Student: The target is a thioesterase domain-containing protein, with this sequence: MLNSKKIPVKMLSQDAFSSWLGIKILEVEKGRCKVAMTVRKEMLNSMNKAHGGISYSLADTAFGFAANTHGKFAVSIETSINHIEALNEGDYLIAESVIEKVGNKLGFNIVEVKRGDELVALFKGVVYRTNKDWE

The starting antibody Fv is: VH: QVQLVQSGAEVKKPGSSVKVSCKASGGTSSSYVISWVRQAPGQGLEWMGGIDVFEEKTNYAQKFQGRVTITADESTSTAYMELSSLRSEDTAVYYCARADLERGGLILTYWGRGTLVTVSS VL: DIQMTQSPSTLSASVGDRVTITCRASEGIDYGLAWYQQKPGKAPKLLIYKANTLESGVPSRFSGSRSGTEFTLTISSLQPDDFATYYCQQYYNDVLTFGGGTKVEIK

Computed backbone of the complex, before any changes:
Amino acid sequence: MLNSKKIPVKMLSQDAFSSWLGIKILEVEKGRCKVAMTVRKEMLNSMNKAHGGISYSLADTAFGFAANTHGKFAVSIETSINHIEALNEGDYLIAESVIEKVGNKLGFNIVEVKRGDELVALFKGVVYRTNKDWE
Amino acid sequence: QVQLVQSGAEVKKPGSSVKVSCKASGGTSSSYVISWVRQAPGQGLEWMGGIDVFEEKTNYAQKFQGRVTITADESTSTAYMELSSLRSEDTAVYYCARADLERGGLILTYWGRGTLVTVSS
Amino acid sequence: DIQMTQSPSTLSASVGDRVTITCRASEGIDYGLAWYQQKPGKAPKLLIYKANTLESGVPSRFSGSRSGTEFTLTISSLQPDDFATYYCQQYYNDVLTFGGGTKVEIK
Repeated sequence: MLNSKKIPVKMLSQDAFSSWLGIKILEVEKGRCKVAMTVRKEMLNSMNKAHGGISYSLADTAFGFAANTHGKFAVSIETSINHIEALNEGDYLIAESVIEKVGNKLGFNIVEVKRGDELVALFKGVVYRTNKDWE
Repeated sequence: QVQLVQSGAEVKKPGSSVKVSCKASGGTSSSYVISWVRQAPGQGLEWMGGIDVFEEKTNYAQKFQGRVTITADESTSTAYMELSSLRSEDTAVYYCARADLERGGLILTYWGRGTLVTVSS
Repeated sequence: DIQMTQSPSTLSASVGDRVTITCRASEGIDYGLAWYQQKPGKAPKLLIYKANTLESGVPSRFSGSRSGTEFTLTISSLQPDDFATYYCQQYYNDVLTFGGGTKVEIK
């Protein structure tokens, strides 16, 4: 039997992209997930700043993990991100997803991406909650 | 207030195995890494490997690949390091150390007191 | 694995001296470096992380710096409690490595 708090661990173990990013799970609760990563040299654009896809991918991972902690497969149907600060090599990023609203079929999440105490990106997402169980 | 309590000293024969435990208590972080670091008499510190106790994901130093196995039991908050095919050169103090991942990486913030493992005939 | 070359292996100093210890990484590690102090019979104690950030409770006479792949631990005015062995350790990735250590002895 898979503990609902362990669903993100299973998801990460099967996710080569998130693993390549070096994403680590910091906290999991139902409807809430906190993950971290470090910006590496290979993630930089021509301006020597992290590609915008890096913070998006971290936020999207936190979002997907949090949405799936209720035991049903949840699939992303809409996402958006505001990039607030440029990111540098070596920056340690923490993304925290919290469900803002849970309906029967739709889940609404905000993800804050921080470098230390500073907000560096704000992500919003909507998932469709399927009827399929994780176990 | 994080505490790491290690199992007691051991005397082993060459060719055998040793398994050292490290019980973690205290602290507010739910995700941390337990690393194992050894120190032979009069020598420096040598990282052997570590385990993320929540994800149960391990990494090993190249030197110890194939001889060391690191595991964790989340229900008891205990990590284990097993070193096989012991040689006299494995005589050392074995430390466990804890890094809370929220601090920005594998910063070995908390240390156990060490476990002396002596390998002799 | 990333190699950390630490120098000197031993140094003799008097109370009040300025002491400098150097570590060089075999490749770029950004600011992923920590410094530890160890006294005989004791576990290591974290002094500095992120190359130049003092751990809580560590006296301000300790400082760290980075220049490229070269890292320096400085003790501005050596005290009796500072006679110990010092280690650098990189944590840029998940495979950690220590420098060889520097023993600071009383002159």

Tutor: All the structures and binding effects we discuss are computed, not measured.

Student: Numbering each chain sequentially, does heavy Asp52Asn improve the fit with the target?

Tutor: Yes, predicted binding improves. In CDR-H2, the aspartate has no lasting target contact, and the asparagine only grazes target Lys24. Nearby, heavy Phe54 loses its packing and backbone hydrogen bond with target Lys6. The replacement removes a negative charge at almost constant size, but these contacts do not explain the gain. This variant becomes the incumbent, the design that further replacements build on.

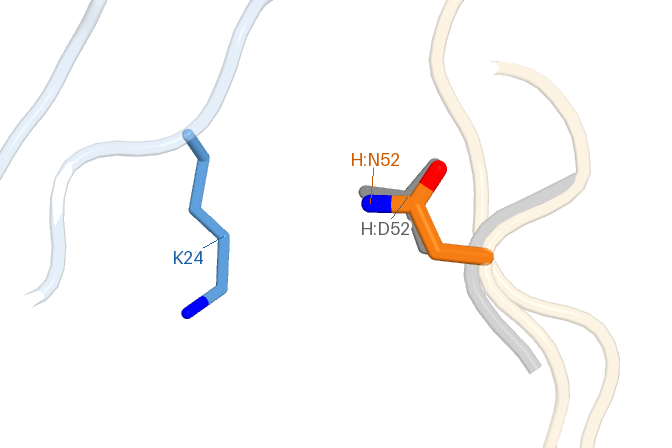
Heavy Asp52Asn beside target Lys24, with the old side chain gray, the new one orange and the target residue blue. The close-ups each come from a single predicted structure, whose polar contacts are dashed; the text goes by what most predictions agree on, which may be fewer bonds.

Student: Is binding lower or higher after heavy Phe54Leu?

Tutor: Higher, by prediction. The phenylalanine in CDR-H2 lies against target Val9, Ile25 and Val28. Leucine keeps only the Ile25 contact, while heavy Glu56 gains a salt bridge to target Lys6. A smaller hydrophobic side chain may let the loop settle more comfortably against this nonpolar patch. The incumbent now carries heavy Asn52 and Leu54.

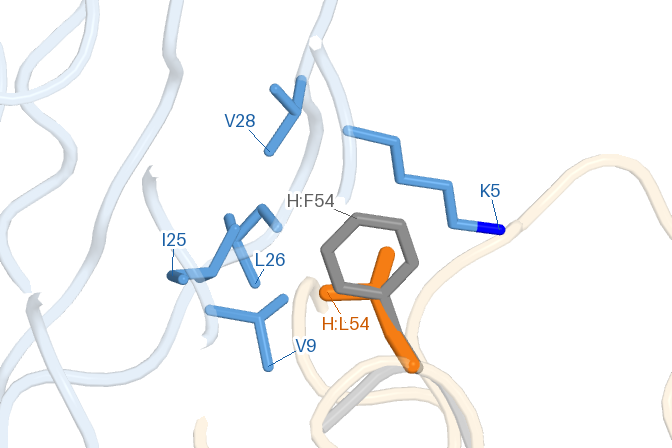
Heavy Phe54Leu with target Val9, Ile25 and Val28.

Student: Can you tell me whether light Asp94Trp damages the interface?

Tutor: Yes, predicted binding suffers badly. The aspartate in CDR-L3 forms a salt bridge with target Lys24. Tryptophan rests against that lysine but cannot pair with its charge, and light Asp30 also loses its contact with target Glu89. Bulk seems a poor substitute for the charge pair, and the incumbent stays.

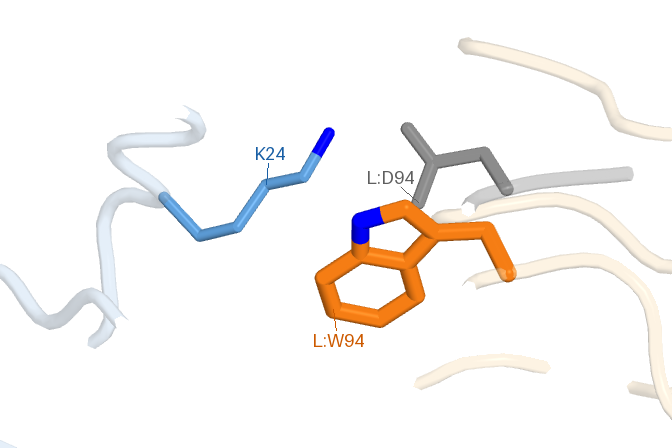
Light Asp94Trp with target Lys24.

Student: Suppose light Asp30Ser/Tyr92Val is introduced. What happens to binding?

Tutor: It is predicted to improve. Light Asp30, in CDR-L1, sits against target Glu89, bringing two negative charges together. Serine keeps the contact and presumably relieves the repulsion. In CDR-L3, light Tyr92 leans on target Arg40, whereas valine has no stable partner. This comparison alone cannot divide the credit, and both replacements join the incumbent.

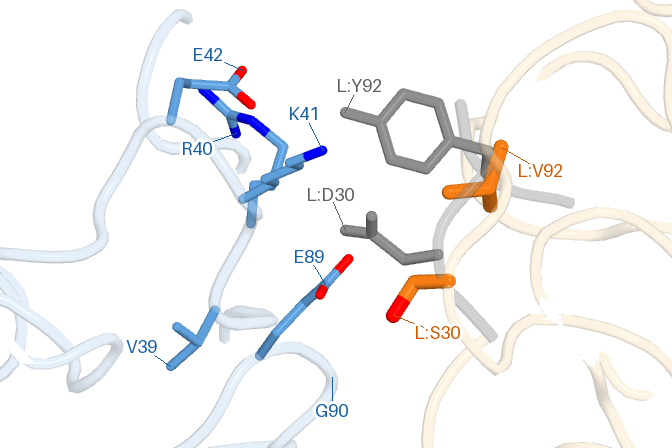
Light Asp30Ser/Tyr92Val with target residues including Arg40 and Glu89.

Student: Gain, loss or no change from heavy Gly105Ser/light Asp94Ser?

Tutor: A large predicted loss. Heavy Gly105, in CDR-H3, just brushes target Tyr92, and serine adds only a faint touch on target Lys24. Light Ser94 hardly reaches that lysine, so the salt bridge is gone. That is the likelier cause, although replacing a flexible glycine could also cost something. Neither replacement is kept.

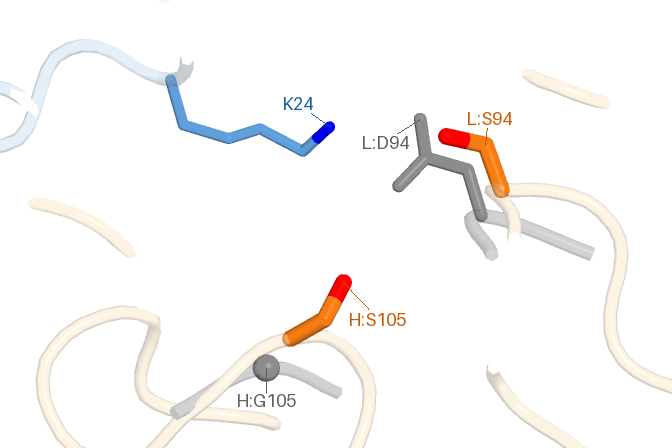
Heavy Gly105Ser/light Asp94Ser with target Lys24.

Student: What's the verdict on heavy Asn52Asp/Leu54Phe?

Tutor: Unfavourable, with much weaker predicted binding. Both positions return to their starting residues. Aspartate gives up the slight touch on target Lys24, and phenylalanine again spans target Val9, Ile25 and Val28. Heavy Glu74 gains a salt bridge to target Lys6, while light Ser30 loses contact with target Glu89. The result agrees with the earlier single replacements, so heavy Asn52 and Leu54 stay.

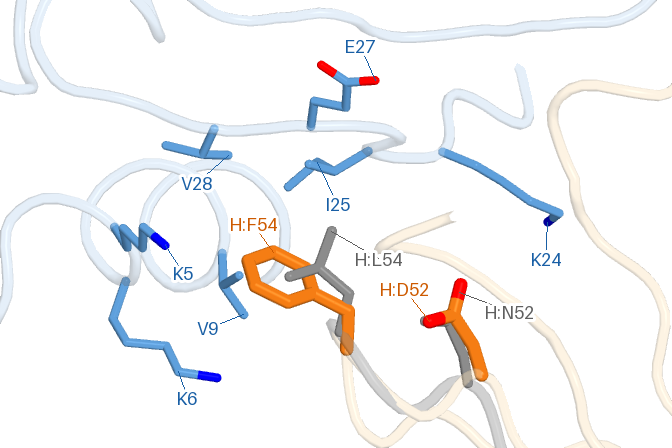
Heavy Asn52Asp/Leu54Phe with target Lys6, Val9, Lys24, Ile25 and Val28.

Student: Does light Ser30Arg improve complementarity at the interface?

Tutor: No, modelled binding worsens. Serine simply rests against target Glu89. Arginine forms a salt bridge with it, hydrogen bonds to its backbone and contacts both it and target Gly90. Heavy Glu74 also pairs with target Lys6. These added contacts do not explain the loss, though holding a long, charged side chain in place may cost more than it returns. Serine stays.

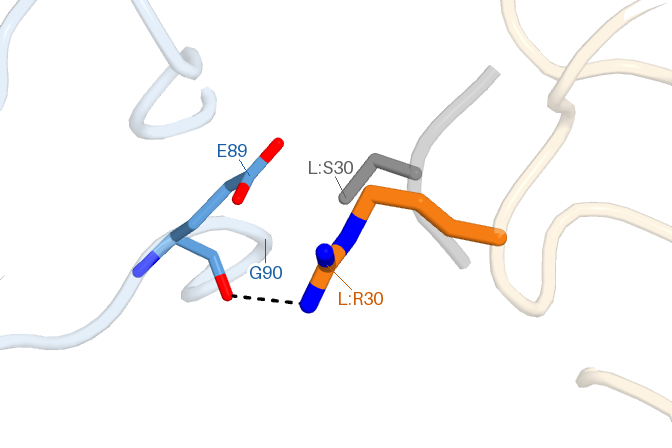
Light Ser30Arg with target Glu89 and Gly90.

Student: Is binding lower or higher after heavy Ser30Asn?

Tutor: Neither; the prediction is essentially the same. This serine, in CDR-H1, hydrogen bonds to the backbone of target Leu26, while asparagine makes no persistent contact. That bond therefore appears dispensable, but with nothing gained, the incumbent stands.

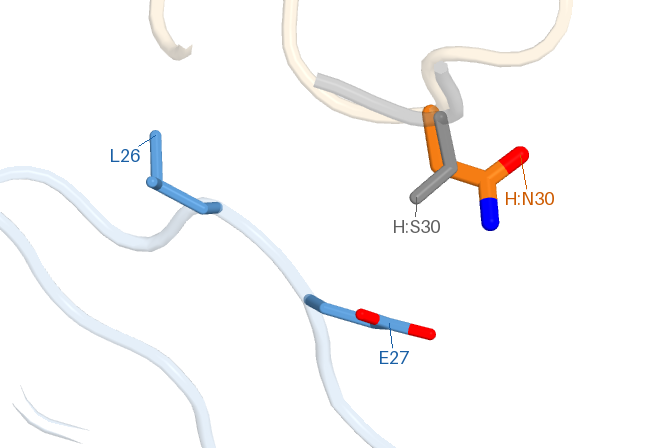
Heavy Ser30Asn with target Leu26 and Glu27.

Student: Can you tell me whether light Ser30Asp harms the interface?

Tutor: Yes, binding is expected to suffer. Aspartate still touches target Glu89, but restores the pairing of like charges. Because light Val92 remains in place, this variant isolates the benefit of light Ser30, which is kept. With both aspartate and arginine faring worse, a small neutral side chain seems to suit this spot.

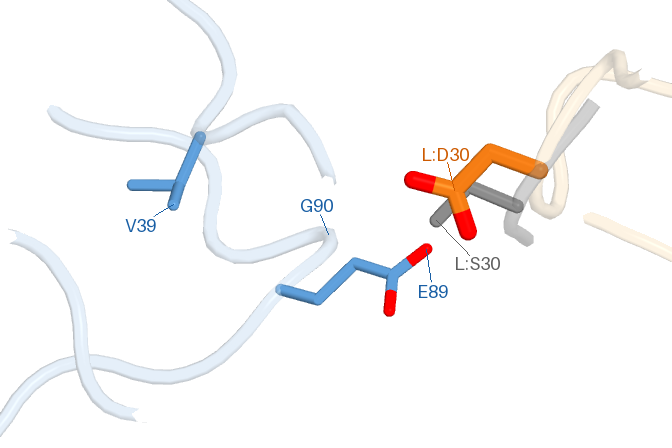
Light Ser30Asp with target Val39, Glu89 and Gly90.

Student: Suppose the binder carries heavy Asn52Asp/Leu54Ile. What happens then?

Tutor: Predicted binding weakens greatly. Isoleucine contacts target Ile25 as leucine does, but aspartate loses the glancing contact with target Lys24, and heavy Glu55 loses its hydrogen bond to the backbone of target Ile25. Another negative charge may unsettle this already acidic loop, which would fit the earlier preference for asparagine. Isoleucine's share is unknown, and the pair is dropped.

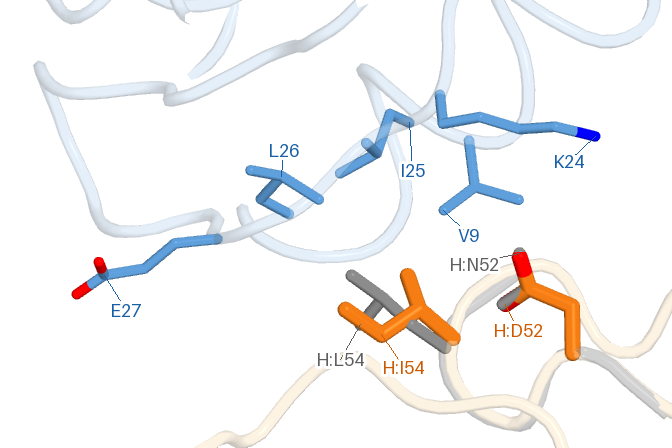
Heavy Asn52Asp/Leu54Ile with target Val9, Lys24 and Ile25.

Student: Gain, loss or no change from heavy Glu55Asp?

Tutor: A loss in computed binding. The glutamate in CDR-H2 hydrogen bonds to the backbone of target Ile25, whereas aspartate lies against nonpolar target Val9. The charge is the same but the side chain is one carbon shorter, so reach is probably what matters. The incumbent keeps glutamate.

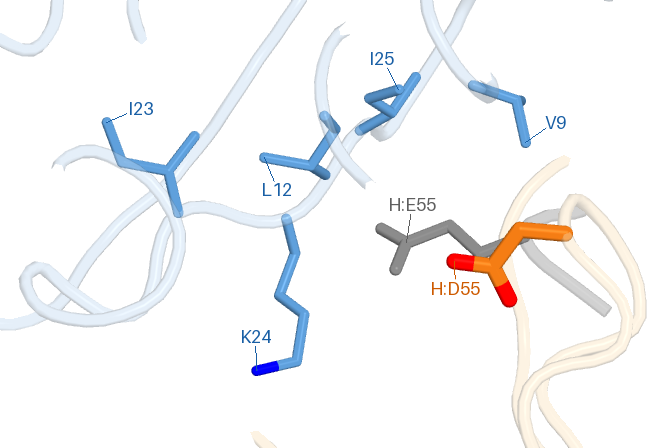
Heavy Glu55Asp with target Val9, Lys24 and Ile25.

Student: What's the verdict on light Tyr31Leu?

Tutor: Neutral, with predicted binding about the same. The tyrosine in CDR-L1 only skims target Glu89, and leucine has no regular contact. The ring seems to contribute little at this edge of the interface. The incumbent is unchanged.

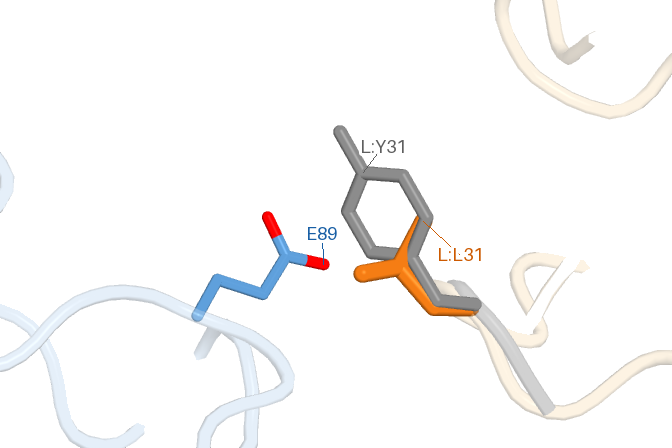
Light Tyr31Leu with target Glu89.

Student: Does heavy Leu54Ile/Leu101Asp improve the fit?

Tutor: No, modelled binding worsens sharply. Isoleucine keeps the contact with target Ile25 and adds target Leu26. In CDR-H3, the backbone of heavy Leu101 hydrogen bonds to target Tyr92; aspartate loses that bond and sits against target Leu26. Losing a bond while putting a charge beside a hydrophobic residue is plausibly costly, but neither replacement is tested alone. Both are left behind.

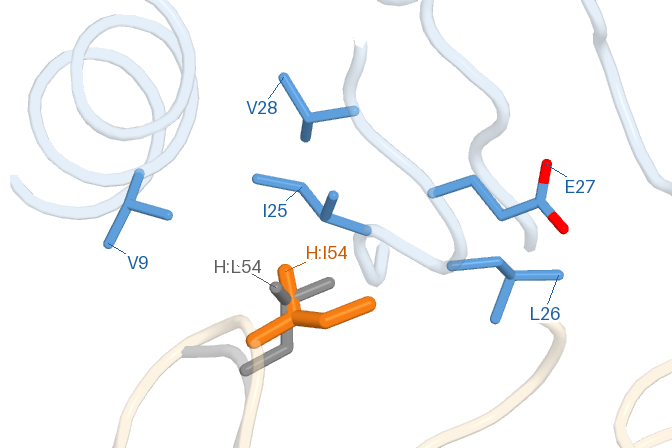
Heavy Leu54Ile with target Val9, Ile25, Leu26 and Val28.

Student: Is binding lower or higher after heavy Ser31Phe/Leu101Val?

Tutor: Much lower, by prediction. Heavy Ser31, in CDR-H1, hydrogen bonds to the backbone of target Ile25 and nestles against target Leu26. Phenylalanine contacts target Leu26 and Glu27, but has no hydroxyl to make that bond. Heavy Val101 keeps the backbone bond to target Tyr92 and adds contact with target Leu26. Suspicion falls on losing the serine, though valine cannot be cleared. The incumbent stays.

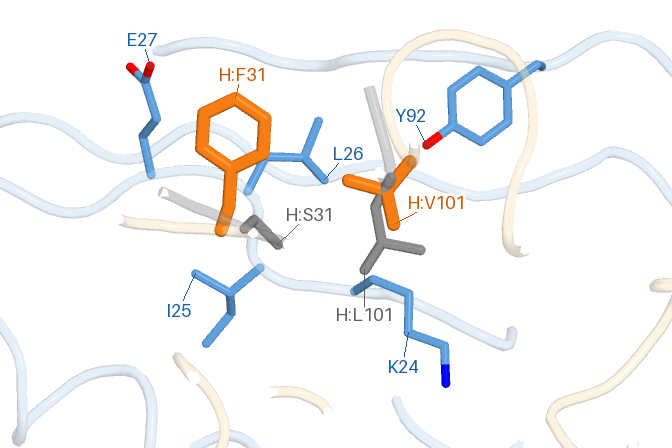
Heavy Ser31Phe/Leu101Val with target Ile25, Leu26, Glu27 and Tyr92.

Student: Can you tell me whether heavy Ser30Thr/Leu54Gly damages the interface?

Tutor: Yes, predicted binding suffers. Threonine retains a hydroxyl and the hydrogen bond to the backbone of target Leu26. Glycine gives up leucine's packing against target Ile25 and only grazes target Val9. The missing hydrophobic side chain is the more plausible cause, though it is not isolated here. Neither replacement is adopted.

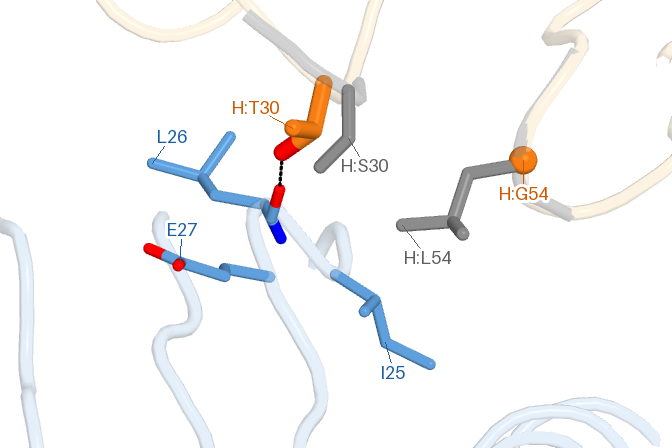
Heavy Ser30Thr/Leu54Gly with target Ile25, Leu26 and Glu27.

Student: Suppose light Asp94Tyr is introduced. What happens to binding?

Tutor: It is expected to weaken. Tyrosine lies against target Lys24 in place of the salt bridge. Heavy Glu55 now pairs with that lysine, but apparently does not make up the difference. As with tryptophan, an aromatic ring does less well than the aspartate, which stays.

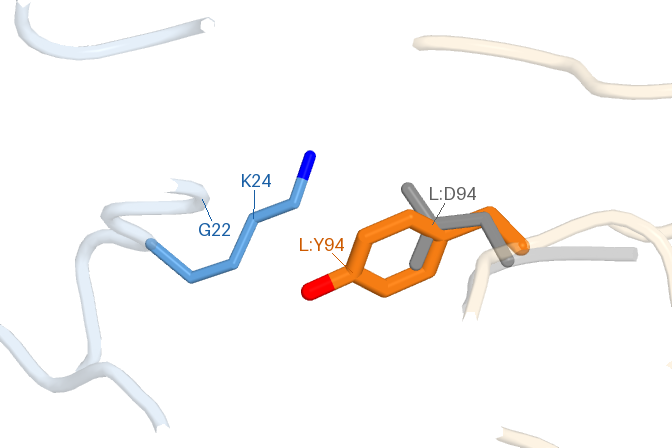
Light Asp94Tyr with target Gly22 and Lys24.

Student: Gain, loss or no change from heavy Gly104Leu/light Asp94Gly?

Tutor: A large loss in predicted binding. Heavy Leu104, in CDR-H3, turns a faint touch on target Tyr92 into real packing, but light Gly94 leaves target Lys24 altogether. Heavy Glu102 also comes near the like charge of target Glu27, and heavy Ser30 loses its bond to target Leu26. The missing salt bridge fits the other losses at light position 94, although the leucine may contribute. The incumbent stands.

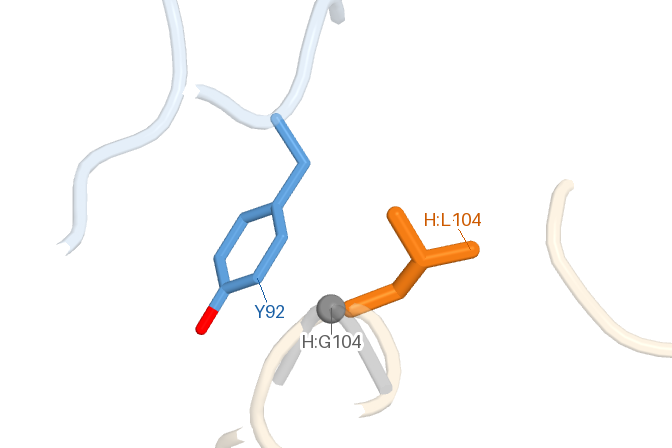
Heavy Gly104Leu with target Tyr92.

Student: Which design comes out best overall?

Tutor: The one carrying heavy Asp52Asn/Phe54Leu and light Asp30Ser/Tyr92Val. It is predicted to bind far better than the start, and its interface is modelled with confidence. Its sequence is: VH: QVQLVQSGAEVKKPGSSVKVSCKASGGTSSSYVISWVRQAPGQGLEWMGGINVLEEKTNYAQKFQGRVTITADESTSTAYMELSSLRSEDTAVYYCARADLERGGLILTYWGRGTLVTVSS VL: DIQMTQSPSTLSASVGDRVTITCRASEGISYGLAWYQQKPGKAPKLLIYKANTLESGVPSRFSGSRSGTEFTLTISSLQPDDFATYYCQQYVNDVLTFGGGTKVEIK

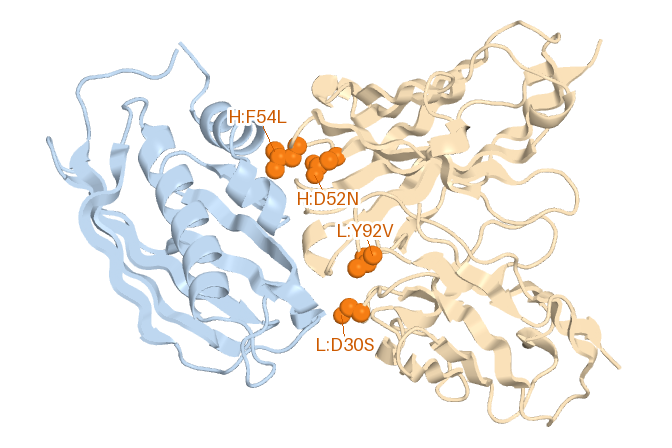
The whole final complex, with the target pale blue, the binder pale orange and the side chains that differ from the start as orange spheres.

Student: So what does this target want from a binder?

Tutor: The predictions favour a grip centred on target Lys24, Ile25 and Leu26. Light Asp94 supplies a negative charge for the lysine, and every variant lacking it fares worse. The small hydroxyl side chain of heavy Ser31 and the long acidic one of heavy Glu55 both bond to the backbone of target Ile25, while heavy Leu54 offers that residue a medium-sized hydrophobic partner. Around this core, heavy Glu56 pairs with target Lys6, and the backbone of heavy Leu101 bonds to target Tyr92. Neutral residues do best at two other positions: asparagine at heavy 52, and serine at light 30, beside target Glu89.

Heavy 30 and light 31 each tolerate the single replacement tried. Heavy Lys57 remains near the like charge of target Lys24, with untested consequences. The predictions argue against aspartate at heavy 52, either charge at light 30, a shorter acid at heavy 55 and phenylalanine at heavy 54. Less certainly, since they appear only in pairs, glycine or isoleucine at heavy 54, bulk at heavy 31 and an acid at heavy 101 are also best avoided.